The surface this nanobody covers on its target, an EthD family reductase, combines a helical stretch rich in alanine and glutamine with the neighbouring edge of a beta sheet.

Target: MIRITGTYVWREGARFDHETYEREHMALTRELLTPLGLTRLEAERFLHPKGPRAGEPVAATNAYFASLEQAQAALAQAGAQLAAHVAQYTDLQPQLRLSQLTSIA

Starting nanobody: EVQLVESGGGLVQPGGSLTLSCAASGSIFIILVMAWYRQAPGKKRELVAGIGNTGSARYMDSVKGRFTISRDNAKNSVYLQMNSLRAEDTAVYYCAAWILRNGWLDFYWGQGTLVTVSS

Predicted structure:
Amino acid sequence: MIRITGTYVWREGARFDHETYEREHMALTRELLTPLGLTRLEAERFLHPKGPRAGEPVAATNAYFASLEQAQAALAQAGAQLAAHVAQYTDLQPQLRLSQLTSIA
Amino acid sequence: EVQLVESGGGLVQPGGSLTLSCAASGSIFIILVMAWYRQAPGKKRELVAGIGNTGSARYMDSVKGRFTISRDNAKNSVYLQMNSLRAEDTAVYYCAAWILRNGWLDFYWGQGTLVTVSS
Repeated sequence: MIRITGTYVWREGARFDHETYEREHMALTRELLTPLGLTRLEAERFLHPKGPRAGEPVAATNAYFASLEQAQAALAQAGAQLAAHVAQYTDLQPQLRLSQLTSIA
Repeated sequence: EVQLVESGGGLVQPGGSLTLSCAASGSIFIILVMAWYRQAPGKKRELVAGIGNTGSARYMDSVKGRFTISRDNAKNSVYLQMNSLRAEDTAVYYCAAWILRNGWLDFYWGQGTLVTVSS
């Protein structure tokens, strides 16, 4: 199993609209990636009772695929469009990671 | 830092051919996906063709059978062979790459190369 994770890290003076991210960006992501082999999609909201400090994560997207080939197709076909949509909810840039998962339990 | 440099654009008559080239430079670990996009005046940028690191290629419907994407991993380069060109293929063509480096994934644009198809 392959996972792509995009993590948004807080910066002094940043804006992050969690409602638009969780509703509109996640809906667009599901729409574009489901035909390309998306098997699971998660939006994380990191809890900061007194607000985030610079360098702390505020949100992350986790997208799951059965294979590297499917993840490559998703990036090629939809990656640029999804990246362009980020400006609708934040002026942060997500830090992206790609990993292979082994299910243990 | 990675830089993508396109070349090969120009003026060509309908029915003609062009080959676009894009070379990636800088400290590169793995180029996972290379792609060509295009943007015509007043239009949104659209994917033309993409190719994975194993050579698996995908094309937009309007260019299937006319355009061929290929890559040379030893030269960190991608090519777009454009045949049977039409006026509607006129656009600025952009190279793009998804690059994997120790689990980190980054996306890069080239600066673009103009293709004009006209009599």

All structures and outcomes here are computed predictions, with no experimental check. Numbering runs sequentially along each chain and follows no antibody scheme. Every replacement is in the nanobody, and each variant is built on and compared with the template, the best design so far.

## Variant 1: W98T, G103W

In CDR3, W98 rests against target L75, G79 and L96 and hydrogen bonds to the L75 backbone, while G103 pairs backbone to backbone with target L98. The variant scores far below the template and has no reliable pose. Threonine probably cannot fill the tryptophan's space between helix and strand, though either replacement could be responsible.

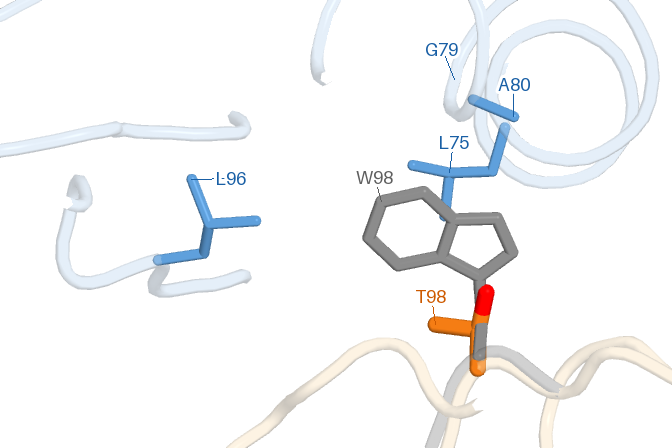
W98T laid onto the template's pose, with the old side chain gray, the new one orange, and target L75, G79, A80 and L96 blue. The close-ups each come from a single predicted structure, whose polar contacts are dashed; the text goes by what most predictions agree on, which may be fewer bonds.

## Variant 2: L32T, L100A, W104I

L32 touches target Q72, L100 grazes target L98, and W104 lies against target Q95 and R97. This combination ranks far worse. Its placement is uncertain, so no contacts explain the drop, but shrinking three hydrophobic side chains plausibly removes too much surface.

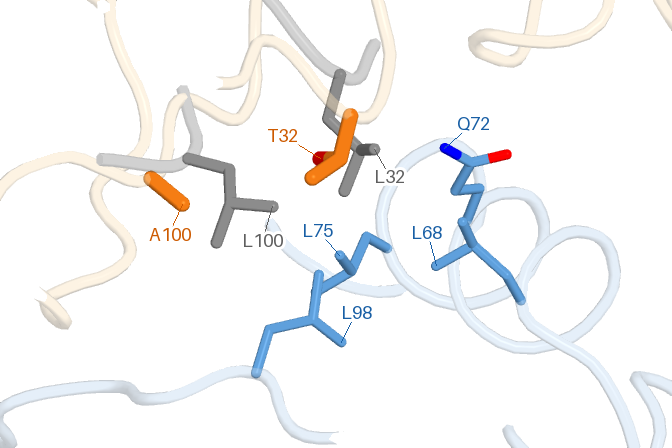
L32T and L100A with target L68, Q72, L75 and L98.

## Variant 3: N53D, F107Y

N53 hydrogen bonds to target Q72, and F107 sits against target A80. The pair scores below the template. D53 keeps the hydrogen bond, but Y107 only brushes the alanine. Looser packing or the added negative charge may be the cost.

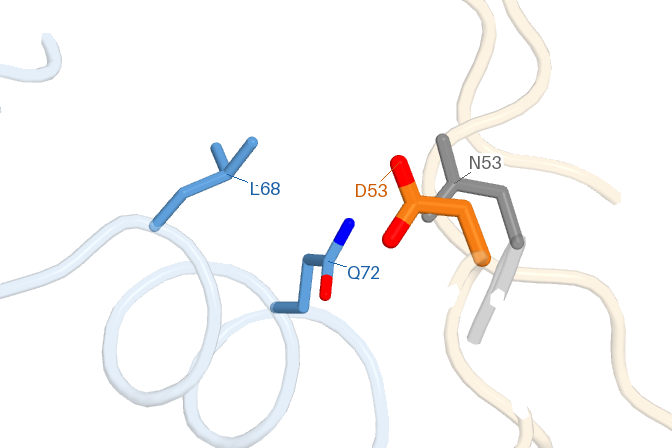
N53D beside target L68 and Q72.

## Variant 4: T54D, R58Y, I99V

T54 grazes target E69, R58 touches target A73, and I99 has no consistent target contact. The variant ranks better and becomes the template. Y58 spreads over target A73, A76 and Q77, while D54 sits near the like charge of target E69. The tyrosine is a plausible contributor, since alanines leave room for a flat ring, but the three effects are not separated.

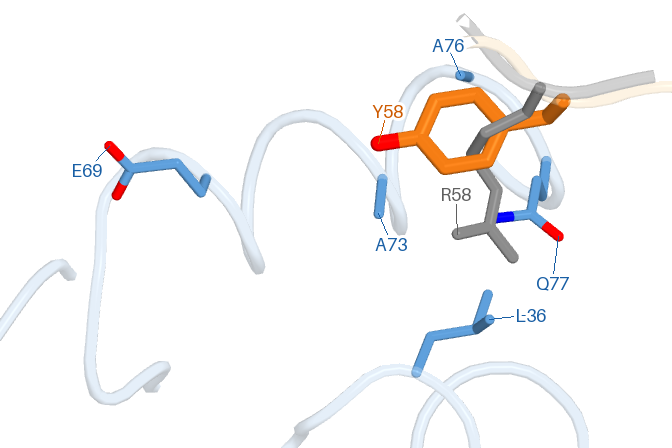
R58Y with target E69, A73, A76 and Q77.

## Variant 5: G103R, L105G

The backbones of G103 and L105 hydrogen bond to those of target L98 and L96, respectively, and L105 nestles among target I4, L75 and L96. The result falls far below the template, with no dependable pose. Glycine at 105 deletes a hydrophobic side chain and adds flexibility, while arginine at 103 may strain the loop.

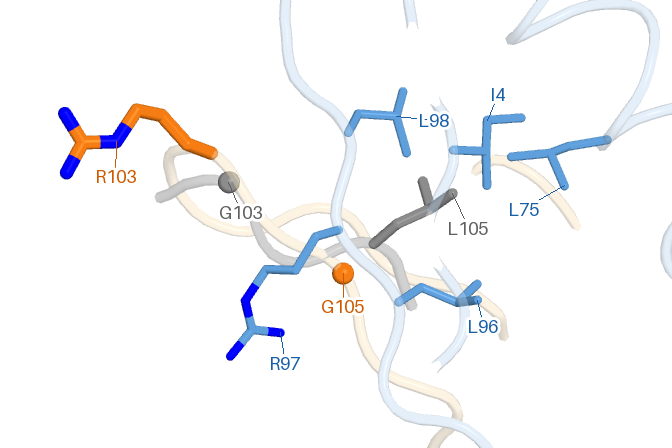
L105G and G103R with target I4, L75, L96, R97 and L98.

## Variant 6: G103V, W104D

G103 bonds to the backbone of target L98, and W104 covers target Q95 and R97. Replacing both ranks far worse. V103 keeps the backbone bond and touches target R97. D104 forms a salt bridge with that arginine, but binder N102 loses its bond to it. The charge pair apparently cannot offset losing the ring, the glycine's flexibility, or both.

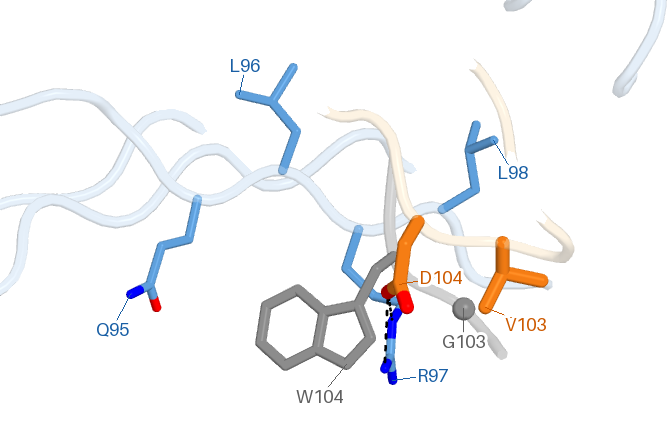
G103V and W104D along target Q95 to L98.

## Variant 7: D54N, Y58V, W104Y

D54 lies near target E69, Y58 spans target A73, A76 and Q77, and W104 meets target Q95 and R97. The variant scores about level with the template, which stays. N54 brushes target E69 and Q72, V58 keeps only target Q77, and Y104 only target R97, to which binder N102 no longer bonds. Relief of charge repulsion might compensate, but the contacts do not really explain the tie.

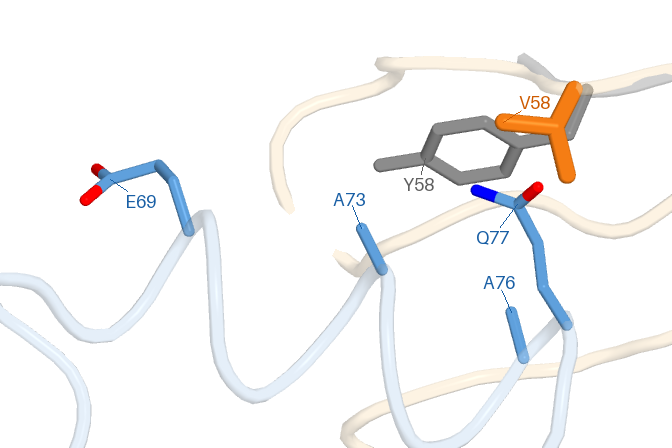
Y58V with target E69, A73, A76 and Q77.

## Variant 8: W98Y, L100W

W98 bridges target L75, G79 and L96, and L100 leans on target L98. This variant ranks far worse. The nanobody shifts, losing the contacts of V33 and L47 with target Q72 and Q77. W100 still meets target L98, but Y98 retains only target L96 and lacks the hydrogen bond to the helix. This suggests that position 98 needs more than just any aromatic ring, although the bulk of W100 may also matter.

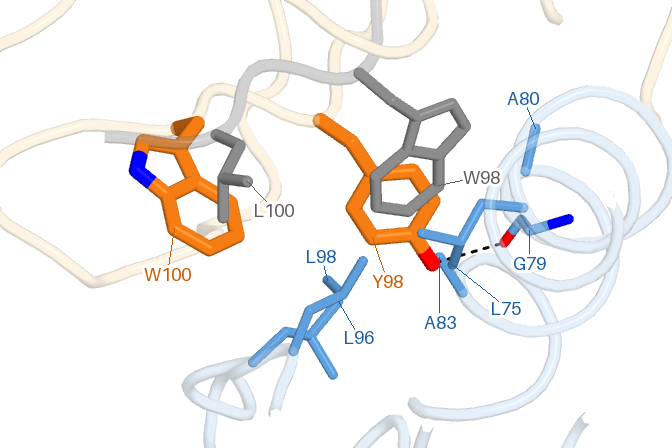
W98Y and L100W with target L75, G79, L96 and L98.

## Variant 9: L32N, N53R, Y58R

L32 touches target Q72, N53 grazes it, and Y58 covers target A73, A76 and Q77. The three replacements score far below the template, and the nanobody cannot be placed reliably. Giving up the ring while putting a polar residue and a long, charged one beside the glutamine may spoil the fit to the helix.

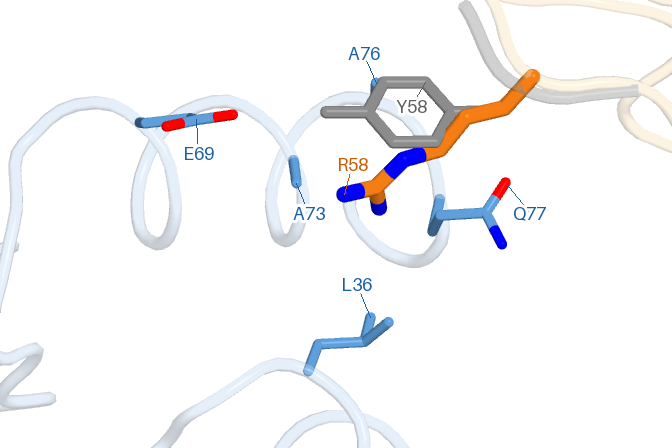
Y58R with target E69, A73, A76 and Q77.

## Variant 10: A57T, D106N

Neither A57 nor D106 has a lasting contact with the target. The variant scores above the template, and both replacements carry forward. The new residues also lack steady contacts, though framework W109 regains its contact with target A80. Any explanation is probably indirect, perhaps a change in loop shape or overall charge.

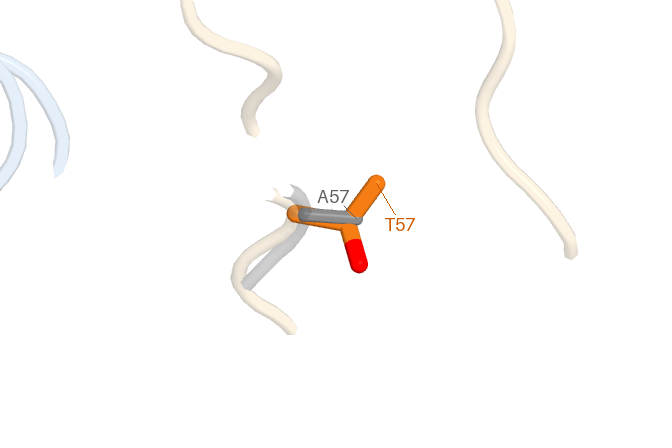
A57T, with no target residue near enough to draw.

## Variant 11: L32M, N102W, W104Q

L32 touches target Q72, while N102's backbone and W104's ring both engage target R97. The ranking is essentially unchanged, so the template stays. M32 reaches target L68, Q72, L75 and L98, and Y58 gains a hydrogen bond to target Q72. However, W102 has no steady contact and Q104 only skims the strand. Gains in one place may cancel losses in the other.

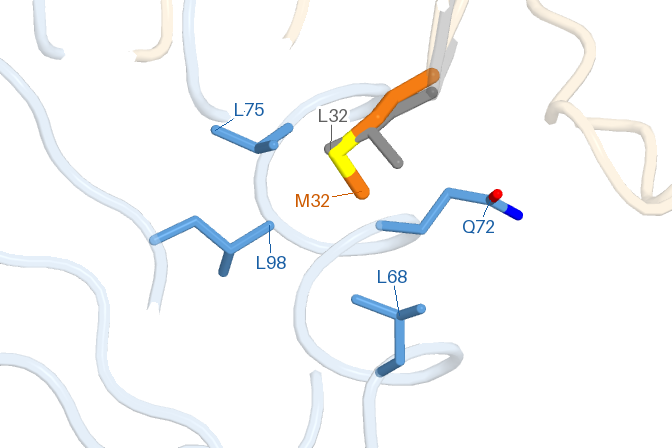
L32M with target L68, Q72, L75 and L98.

## Variant 12: T57A, F107L

T57 has no regular target partner, and F107 rests on target A80. The pair ranks worse. L107 still meets that alanine and A57 gains nothing, so the contacts leave the drop unexplained. Undoing the threonine, losing the ring, or both could account for it.

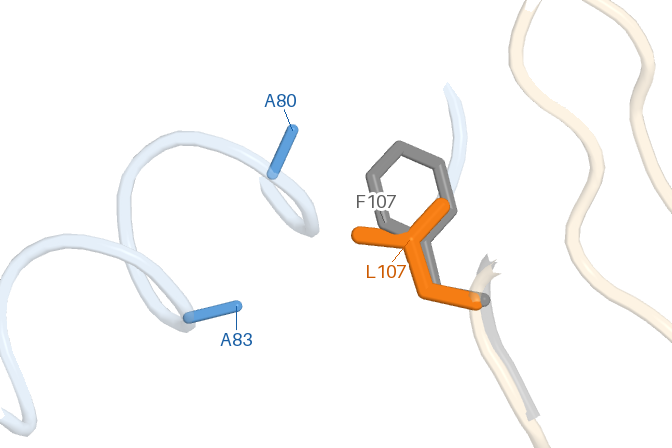
F107L beside target A80 and A83.

## Variant 13: D54N, Y58V

In this template D54 hydrogen bonds to target Q72 while lying near target E69, and Y58 covers target A73, A76 and Q77. The variant scores below it. N54 makes only glancing contacts and V58 keeps just target Q77, although L32 and N53 gain bonds to target Q72. Lost helix coverage is a plausible cause. The same pair ties in variant 7, with W104Y and an earlier template, so context seems to matter.

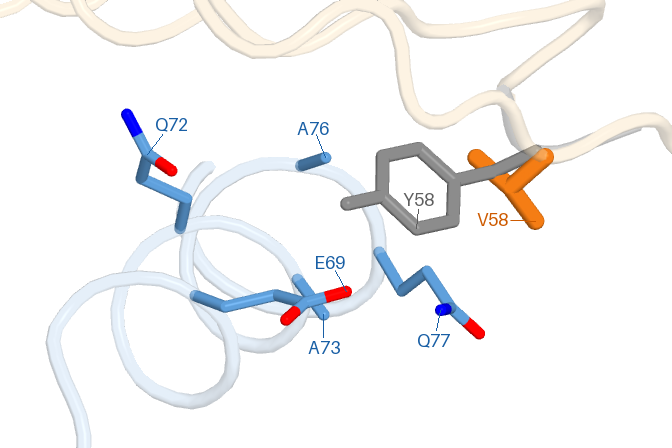
Y58V with target Q72, A73, A76 and Q77.

## Variant 14: V33I, T57P

V33 fits against target Q72 and A76, while T57 makes no steady contact. These replacements rank far worse. I33 additionally reaches target L75, but L105 loses target I4 and F107 loses target A80. The larger side chain may nudge CDR3 out of place, or proline, which lacks a backbone NH, may distort CDR2.

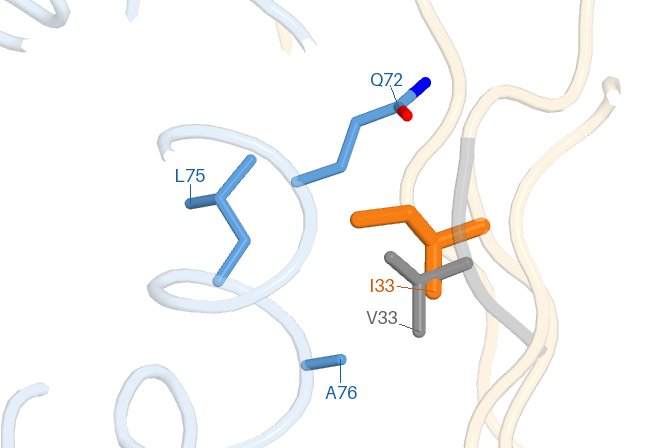
V33I with target Q72, L75 and A76.

## Variant 15: L100F, G103D

L100 lightly touches target L98, whose backbone pairs with binder G103. The variant lands far below the template. F100 presses on target L98, but D103 makes its backbone bond with target R97 instead, and L105 loses target I4. New contacts along the helix apparently fail to make up for the disturbed strand pairing.

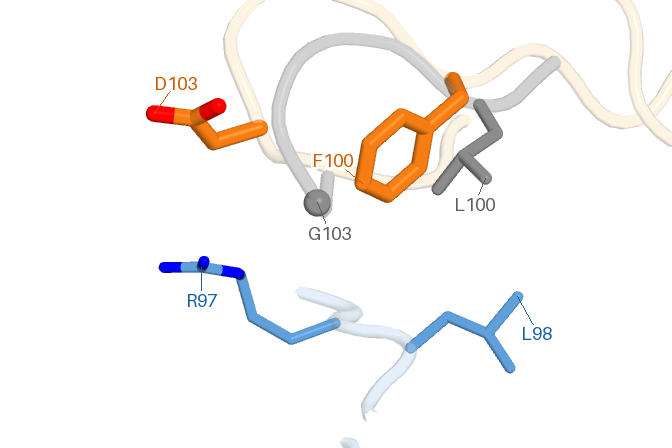
G103D and L100F beside target R97 and L98.

## Variant 16: L32I, L105F

L32 meets target Q72, and L105 tucks among target I4, L75 and L96. Together the replacements rank far worse. I32 keeps its contact, whereas F105 trades target I4 for R97, and G103 loses its backbone bond to target L98. The ring is probably too bulky for the leucine's niche.

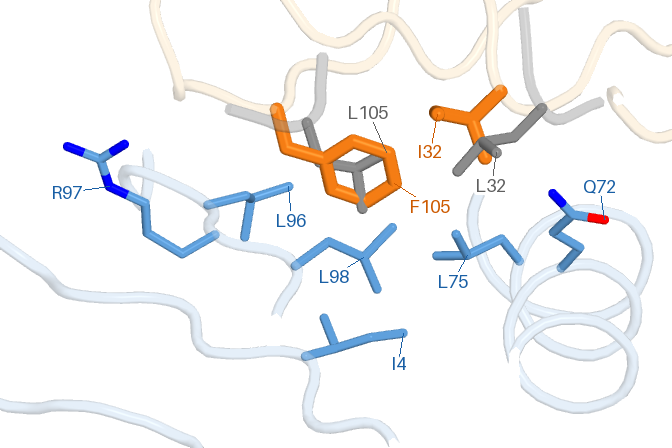
L105F and L32I with target I4, Q72, L75 and L96 to L98.

## Variant 17: V33S, D54R, Y58V

V33 touches target Q72 and A76, D54 bonds to target Q72, and Y58 lies across target A73, A76 and Q77. The variant scores far below the template. S33 keeps only target A76 and V58 only target Q77, while R54 merely brushes target E69 and Q72, forming no salt bridge. Thinner packing along the helix is the likely problem.

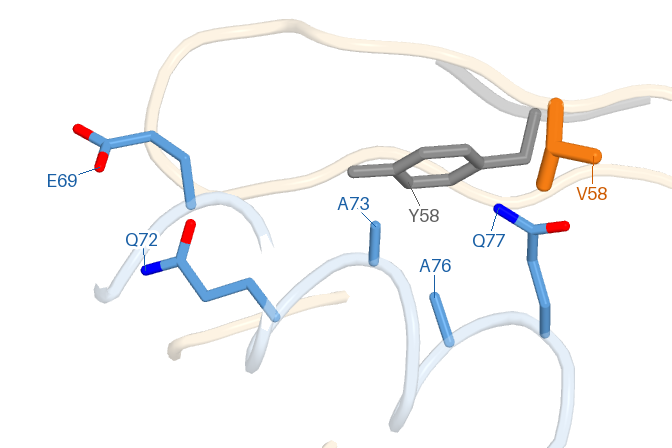
Y58V with target E69, Q72, A73, A76 and Q77.

## Variant 18: I30S, Y58V

I30 has no consistent target contact, and Y58 covers target A73, A76 and Q77. This pair ranks far worse. S30 finds no partner, and V58 again holds only target Q77. The drop exceeds that of variant 13, hinting that I30 supports the shape of CDR1, though the two variants also differ at position 54.

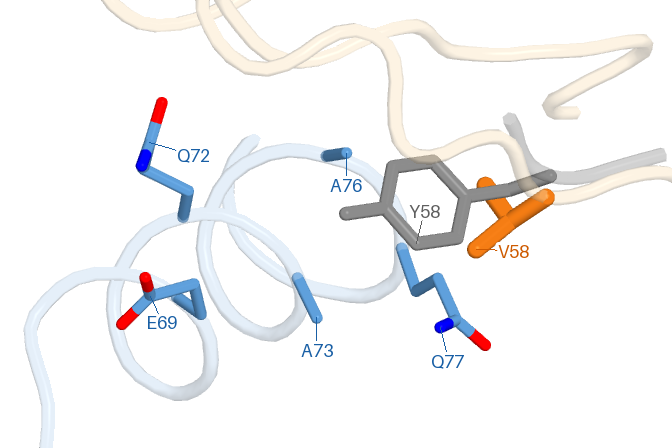
Y58V facing target A73, A76 and Q77.

## Variant 19: N53S, S56N

N53 only grazes target Q72 in the template, and S56 has no steady contact. The variant scores above the template, and both replacements are kept. S53 hydrogen bonds to target Q72, and N56 brushes target E69. The shorter serine may suit that bond better, but its effect is not isolated.

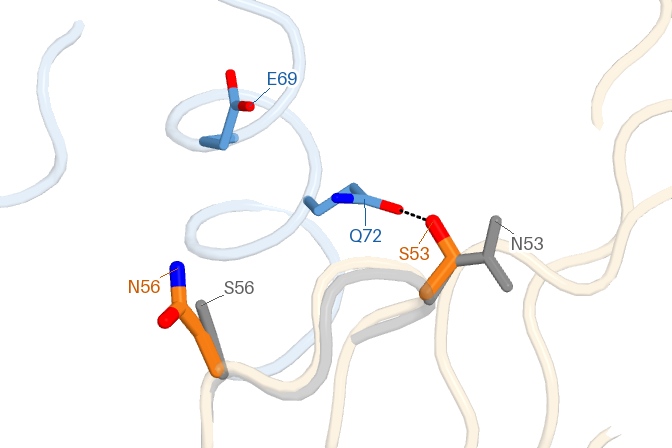
N53S and S56N beside target E69 and Q72.

## The resulting design

Variant 19 is the best overall. It carries N53S, T54D, S56N, A57T, R58Y, I99V and D106N, ranks far better than the start, and has a confidently predicted interface.

Final nanobody: EVQLVESGGGLVQPGGSLTLSCAASGSIFIILVMAWYRQAPGKKRELVAGIGSDGNTYYMDSVKGRFTISRDNAKNSVYLQMNSLRAEDTAVYYCAAWVLRNGWLNFYWGQGTLVTVSS

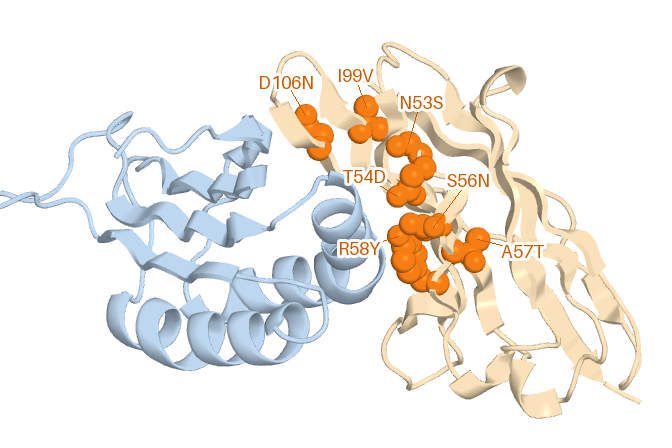
The final complex, with the target pale blue, the nanobody pale orange, and side chains that differ from the start as orange spheres.

In CDR3, the predictions favor keeping the starting core. Tryptophan at 98 spans helix and strand, leucine at 105 fits among target I4, L75 and L96, and the backbones of G103 and L105 pair with the sheet edge. Every variant altering 98, 103 or 105 ranks far worse, though always with another replacement present. Position 104, against target R97, looks more tolerant, since tyrosine and glutamine both appear in variants that tie.

Along the helix, the predictions favor tyrosine at 58 over the target's alanines, valine at 33, and leucine or perhaps methionine at 32. Short hydrogen bonding side chains at 53 and 54 suit target Q72, and aspartate at 54 is tolerated despite nearby target E69. The binder's Y37, F107 and W109 surround target A80 with rings, while L47 rests on target Q77.

The predictions argue against shrinking the hydrophobic anchors, crowding the strand pairing, or trading packing for a charge pair. They also favor care at binder positions such as 30, 57 and 106, which may matter without any steady target contact.